# Minibinder variants against fluoroacetyl-CoA thioesterase

The target is a bacterial fluoroacetyl-CoA thioesterase.

Target sequence: MCRKKNHKEGATMPGKEDLRPGLKHTESVVVTKELTVPEISSAYTGLADMPTVFATAYLLGFVEWTCLEAVKPYLEPGERTVGTAIDMRHTAATPVGMRVTAEVELTAVNGRMLEFSFICRDAVEEIAKGTHGRAIIGLERFMAKVSQKG

Starting binder sequence: QTLVERVQDPNSTYEDLMADMEEFKKEMEALGERLEKIPGLSEEAEEKYEKAEQFHEDIMELLNYAKNNPEYLELLKVAFVALIKAFRKFAASL

Structure prediction before any mutation:
Amino acid sequence: MCRKKNHKEGATMPGKEDLRPGLKHTESVVVTKELTVPEISSAYTGLADMPTVFATAYLLGFVEWTCLEAVKPYLEPGERTVGTAIDMRHTAATPVGMRVTAEVELTAVNGRMLEFSFICRDAVEEIAKGTHGRAIIGLERFMAKVSQKG
Amino acid sequence: QTLVERVQDPNSTYEDLMADMEEFKKEMEALGERLEKIPGLSEEAEEKYEKAEQFHEDIMELLNYAKNNPEYLELLKVAFVALIKAFRKFAASL
Repeated sequence: MCRKKNHKEGATMPGKEDLRPGLKHTESVVVTKELTVPEISSAYTGLADMPTVFATAYLLGFVEWTCLEAVKPYLEPGERTVGTAIDMRHTAATPVGMRVTAEVELTAVNGRMLEFSFICRDAVEEIAKGTHGRAIIGLERFMAKVSQKG
Repeated sequence: QTLVERVQDPNSTYEDLMADMEEFKKEMEALGERLEKIPGLSEEAEEKYEKAEQFHEDIMELLNYAKNNPEYLELLKVAFVALIKAFRKFAASL
């Protein structure tokens, strides 16, 4: 068995000056029954009859989460990211019980605007790829603006 | 009757699937012992074996939710067949 744990030595915490194109991150998730197409929302009544496979909507959320985790160490307290764009091709189905991996790479940083590329694979094949945009926001100021919508 | 045919049998129960998973784990362990003896085994081959172990563990974990859930049980049979086929294809490539 070849299992290695790479623990970072006591380096200083990264900051936004270290948030640069080329940053990579990987996450995985096991497809549970709750991540399947019929489970998206009871408000979307037609989905109840759909195939019980990993939902595109939840795959999108998984990609968003993977990008969120990639940049989290570089953010100030009180900062978050919010999604601004997605271009995804979901090209193969994944059954319940199978693990999906998302690999993301930060490809551009323009002020508060971040651009990622991503590839997702299950145990058999590539199942998705595309690009994803996120914006860095101050949570308090962002929610204050939302509260005044209209 | 092959392992795949047994797993796919509509009458295969939760207990049958648990037993079949344990039987297949022994098949996986036997290959693992063989791989430890190969000098210069590629990183790709080591990774494929580790991913198969993870896949087996993930199915076993989800089986905790399938004992009284026939729909979930049938979904996990599909996953286990996928594991068997992928692992045996990997084993044959060595």

All structures and outcomes here are computed predictions, untested by experiment.

## Step 1: Gln54 and Leu76

For binding to the target, arginine in place of both Gln54 and Leu76 of the binder is predicted to be strongly detrimental. In the starting design, Gln54 on helix 3 lies against target Arg99, while Leu76 on helix 4 grazes target Val96 and Gly97. The variant cannot be placed reliably on the target. Repulsion between the new Arg54 and target Arg99 may contribute, and the starting design is kept.

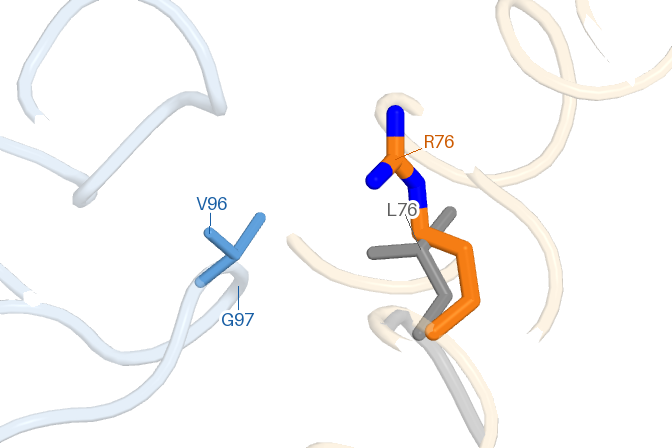
Arginine in place of Leu76, overlaid on the earlier pose, with the old side chain gray, the new one orange, and target Val96 and Gly97 blue. Throughout, dashed lines are the polar contacts of just the one model drawn; a bond that most other predictions lack is treated as absent in the text.

## Step 2: Glu71 and Ala82

Lysine in place of Glu71, with glutamate in place of Ala82, appears to severely impair predicted binding. On helix 4, Glu71 rests against target Lys33 and Ala82 just reaches target Met98. No dependable binding arrangement emerges for the variant, perhaps because it puts a positive charge beside a lysine and a negative one beside a nonpolar methionine. Both substitutions are dropped.

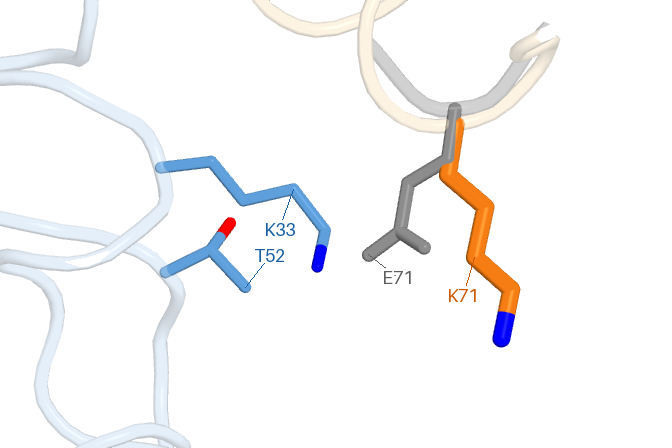
Lysine in place of Glu71, with target Lys33 and Thr52.

## Step 3: Leu62 and Leu76

Within the binder, histidine in place of Leu62 and phenylalanine in place of Leu76 sharply decrease predicted affinity. Leu62 on helix 3 makes a hydrophobic contact with target Val30, and Leu76 sits at the edge of target Val96 and Gly97. Rigid rings may fit these spaces poorly, but the variant's placement is too uncertain to tell. Neither is retained.

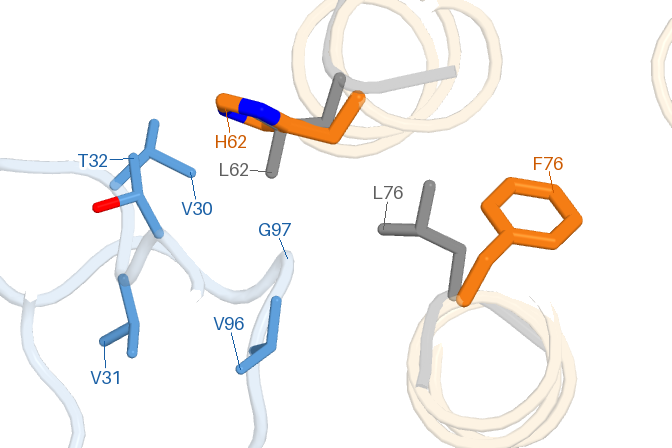
Histidine in place of Leu62 and phenylalanine in place of Leu76, overlaid on the earlier pose, with target Val30, Thr32, Val96 and Gly97.

## Step 4: Glu46 and Glu71

For modelled binding, glutamine in place of Glu46 with aspartate in place of Glu71 is roughly neutral. Position 46 on helix 3 has no consistent target contact in either form. The shorter Asp71 keeps the negative charge but only brushes target Lys33, suggesting that close packing here matters little. The starting design remains the best design so far.

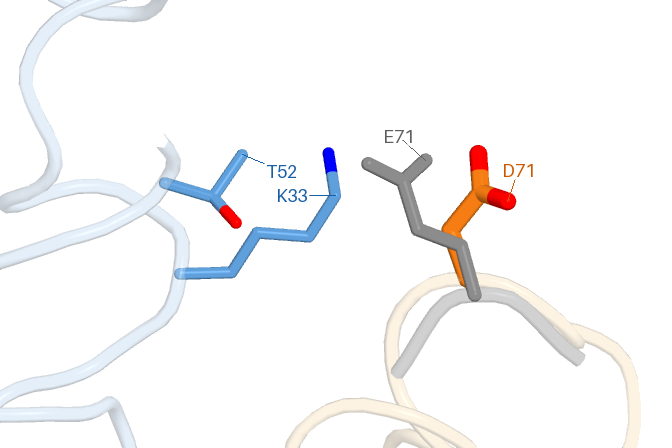
Aspartate in place of Glu71, with target Lys33 and Thr52.

## Step 5: Leu62 and Tyr72

Aspartate in place of Leu62, with threonine in place of Tyr72, appears to greatly impair computed binding. Tyr72 on helix 4 lies against target Lys33 and Val96 and hydrogen-bonds to the Lys33 backbone. Threonine is probably too short to do the same, and aspartate is a poor partner for nonpolar target Val30. The variant has no trustworthy pose and is set aside.

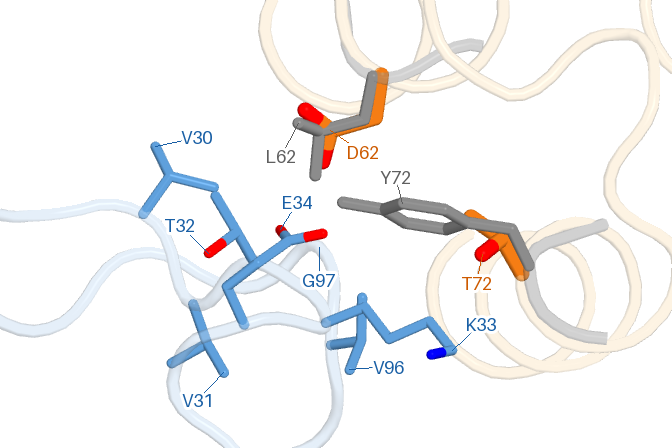
Aspartate in place of Leu62 and threonine in place of Tyr72, overlaid on the earlier pose, with target Val30, Lys33 and Val96.

## Step 6: Asn69 and Ala86

Aspartate in place of Asn69 and histidine in place of Ala86 increase the binder's predicted affinity. Neither original residue consistently touches the target. Asp69, in a binder loop, now forms a salt bridge with target Lys33. His86, on helix 4, reaches target Val124 and hydrogen-bonds to the backbone of target Ala123. The complementary charge, the longer reach or both could account for the gain. This variant becomes the best design so far.

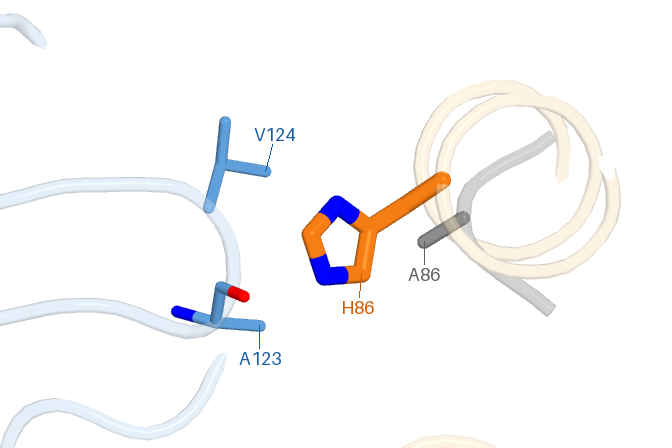
Histidine in place of Ala86, with target Ala123 and Val124.

## Step 7: Asp58 and Leu75

For predicted binding, alanine in place of Asp58 with arginine in place of Leu75 is highly detrimental. Asp58 on helix 3 touches target Val30 and forms a salt bridge with target Arg99, which alanine cannot do. Leu75 on helix 4 nestles among target Lys33, Thr52 and Val96, where a long, positive side chain is probably unwelcome. The variant's placement is unresolved, and the step 6 design stands.

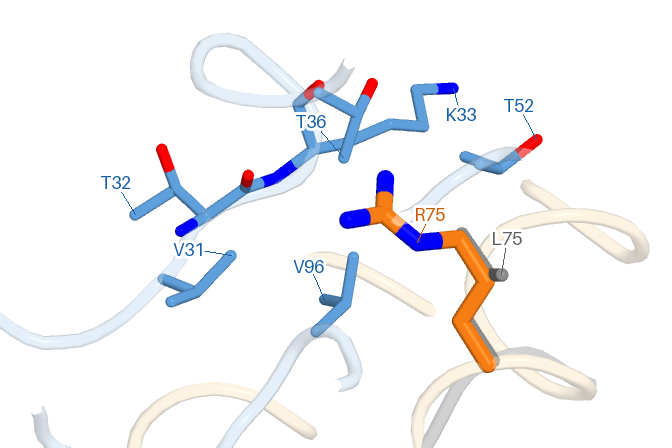
Arginine in place of Leu75, overlaid on the earlier pose, with target Lys33, Thr52 and Val96.

## Step 8: Leu62 and Tyr72

Alanine in place of Leu62, with glutamate in place of Tyr72, appears to weaken modelled binding drastically. No reliable complex is predicted. Alanine likely covers less of target Val30, and glutamate lacks the aromatic surface that tyrosine offers target Lys33 and Val96. Both substitutions are discarded.

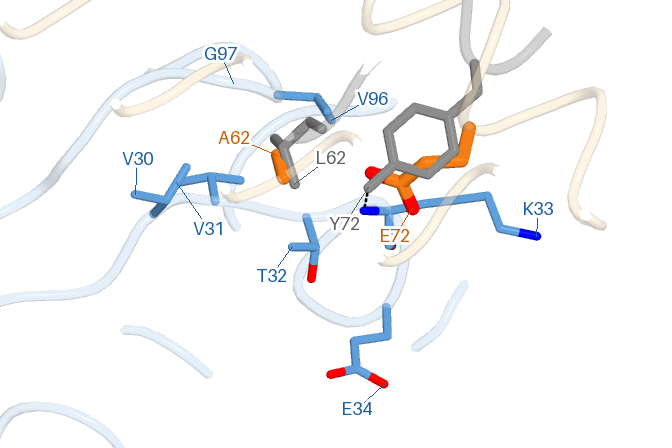
Glutamate in place of Tyr72 and alanine in place of Leu62, with target Val30, Lys33 and Val96.

## Step 9: Gln54 and Asn64

Within helix 3 of the binder, glutamate in place of Gln54 and lysine in place of Asn64 increase expected affinity. Glu54 keeps glutamine's contact with target Arg99 and adds a salt bridge to it. Position 64 has no lasting target contact before or after, so the charge pair is the likelier cause, though it is not tested alone. Both substitutions join those from step 6 in the best design so far.

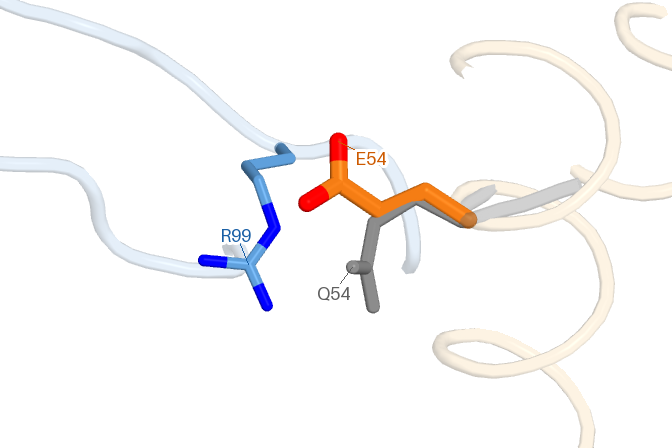
Glutamate in place of Gln54, with target Arg99.

## Step 10: Lys51, Ala79 and Ala82

For binding to the target, isoleucine in place of Lys51, glycine in place of Ala79 and valine in place of Ala82 are together predicted to be beneficial. On helix 3, Ile51 meets target Ala123, whereas lysine has no regular partner. On helix 4, Gly79 gives up alanine's contact with target Gly97 and only skims target Pro95 and Val96. Val82 lightly touches target Pro95 as well as Met98.

Elsewhere, binder Phe55 and Ile59 settle against target Gly97, while Phe55 leaves target Ala123 and binder Glu71 loses a salt bridge it makes to target Lys33 in the preceding design. The small glycine may make room for this repacking, although the substitutions' effects cannot be separated. All three are carried forward.

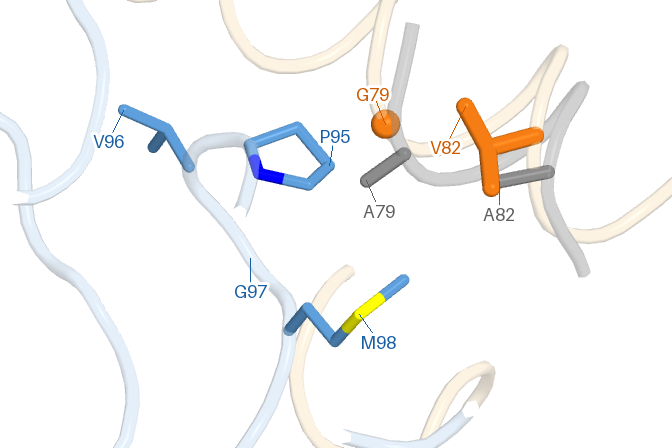
Glycine in place of Ala79 and valine in place of Ala82, with target Pro95, Val96, Gly97 and Met98.

## Step 11: Phe55, Leu62 and Glu71

Tryptophan in place of Phe55, lysine in place of Leu62 and aspartate in place of Glu71 appear to impair predicted binding. On helix 3, Trp55 keeps phenylalanine's contact with target Met98 but trades Gly97 for Ala123 and Val124. Lys62 touches target Val30 and Thr32, as leucine does, and Asp71 loses a faint contact with target Lys33. Binder Tyr72 also loses its backbone hydrogen bond to that lysine. This loss, or the charge beside Val30, may explain the decline. The step 10 design is kept.

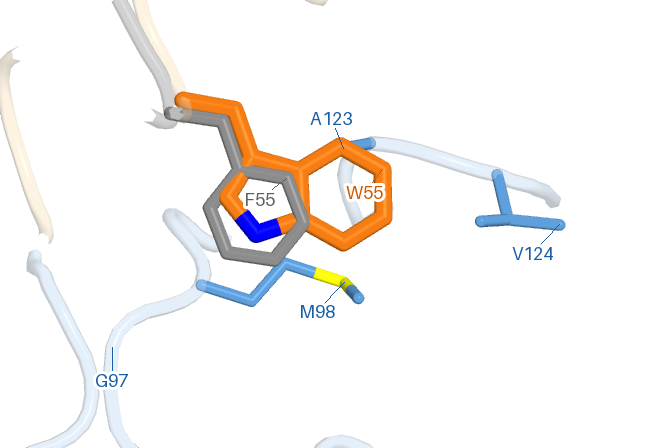
Tryptophan in place of Phe55, with target Gly97, Met98, Ala123 and Val124.

## Step 12: Tyr72 and Gly79

Glutamate in place of Tyr72 and valine in place of Gly79 greatly decrease the binder's computed affinity. Glu72 hardly reaches target Lys33 and Val96, and the backbone hydrogen bond is gone. Val79 presses against target Pro95 through Met98, but binder Phe55 and Ile59 lose target Gly97, as if crowded out. New contacts from Phe55 to target Ala123 and from binder Leu62 to Gly97 evidently do not compensate, and the variant is dropped.

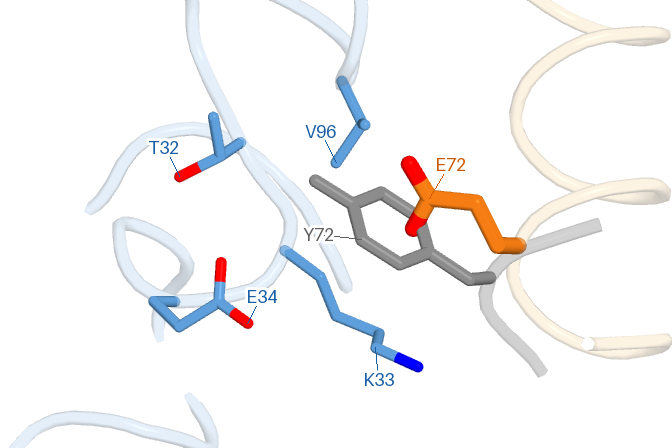
Glutamate in place of Tyr72, with target Thr32, Lys33, Glu34 and Val96.

## Step 13: Leu62 and Leu75

For modelled binding, methionine in place of Leu62 with glutamine in place of Leu75 is strongly detrimental. Met62 keeps target Val30 and Thr32 and adds Gly97, while binder Val82 meets target Met98 more fully. However, Gln75 retains only target Thr52 and Val96, losing Lys33, and binder Tyr72 loses its hydrogen bond there. A polar amide may be a poor replacement for leucine against the nonpolar parts of these residues. Neither substitution is adopted.

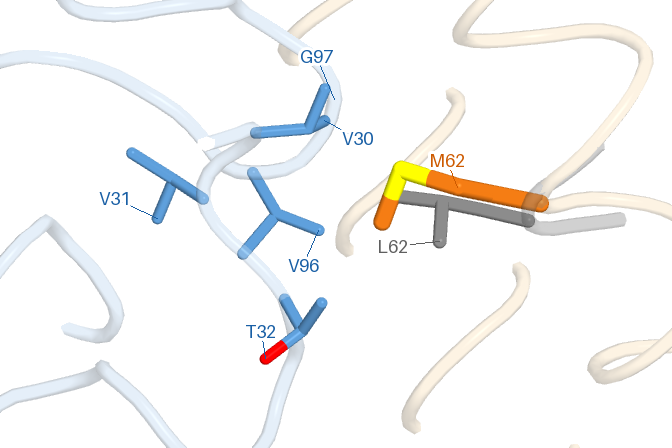
Methionine in place of Leu62, with target Val30, Thr32 and Gly97.

## Step 14: Leu62 and Leu75

Tyrosine in place of Leu62, with isoleucine in place of Leu75, appears to severely impair predicted binding. Both keep their target partners: Val30 and Thr32 for Tyr62, and Lys33, Thr52 and Val96 for Ile75. Binder Glu71 regains its salt bridge with Lys33, while binder Tyr72 slips off Val96. These modest shifts do not explain so large a loss. The best design so far is unchanged.

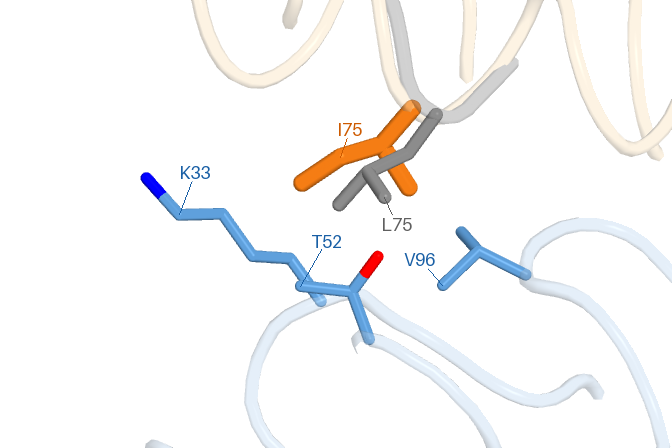
Isoleucine in place of Leu75, with target Lys33, Thr52 and Val96.

## Step 15: Asp58 and Leu75

Within the binder, histidine in place of Asp58 and tryptophan in place of Leu75 sharply decrease expected affinity. His58 still touches target Val30 and Arg99, but exchanges the salt bridge for packing and a backbone hydrogen bond at target Gly97. Trp75 adds target Thr36 to leucine's partners. Binder Ile59 and Leu62 lose target Gly97 and Val30, respectively, suggesting that the added bulk disturbs helix 3. Neither substitution is kept.

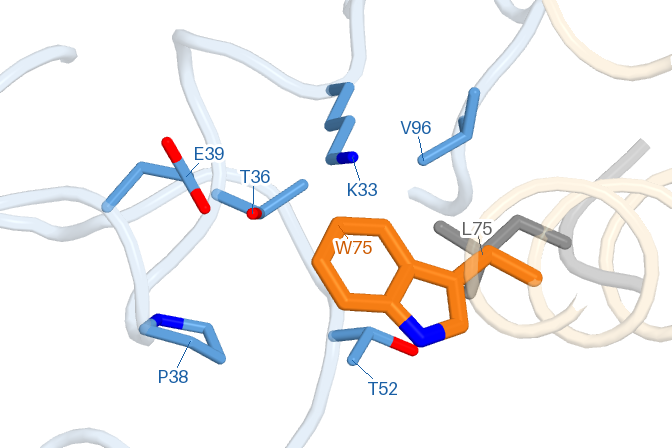
Tryptophan in place of Leu75, with target Lys33, Thr36, Thr52 and Val96.

## The best design and what the target favors

The step 10 design is the best overall, with far better predicted binding than the start. It carries Ile51, Glu54, Lys64, Asp69, Gly79, Val82 and His86.

Final binder sequence: QTLVERVQDPNSTYEDLMADMEEFKKEMEALGERLEKIPGLSEEAEEKYEIAEEFHEDIMELLKYAKNDPEYLELLKVGFVVLIKHFRKFAASL

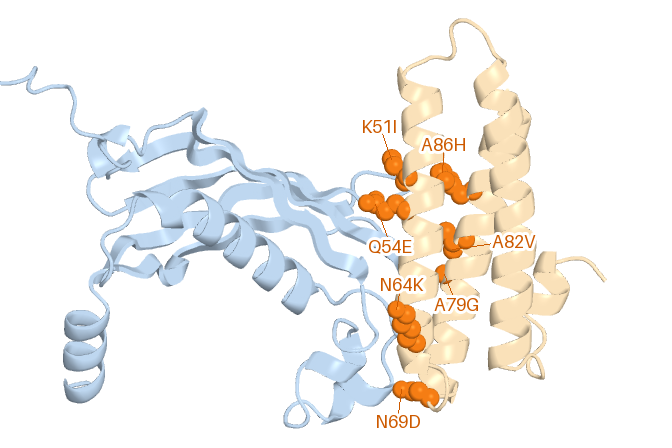
The final complex, with the target pale blue, the binder pale orange, and side chains that differ from the start as orange spheres.

The predictions favor acidic side chains facing the target's positive charges: binder Glu54 and Asp58 at target Arg99, and binder Asp69 at target Lys33. They also favor closely fitted hydrophobic packing. On helix 3, Phe55 covers target Gly97 and Met98, Ile59 meets Gly97, and Leu62 meets target Val30 and Thr32. On helix 4, Tyr72 and Leu75 rest against target Lys33 and Val96, with the tyrosine bonding to the Lys33 backbone. Binder Ile51 and His86 extend the interface to target Ala123 and Val124, and a small residue at binder position 79 seems to leave room for its neighbors.

Although every substitution is tested alongside others, the predictions argue against positive charges facing target Arg99 or Lys33, against giving up binder Asp58 or Tyr72, and against polar or bulky replacements for binder Leu62 and Leu75. Even variants with methionine or isoleucine at those leucine sites fare poorly, so what this target appears to reward is matching shape and charge more than added contact alone.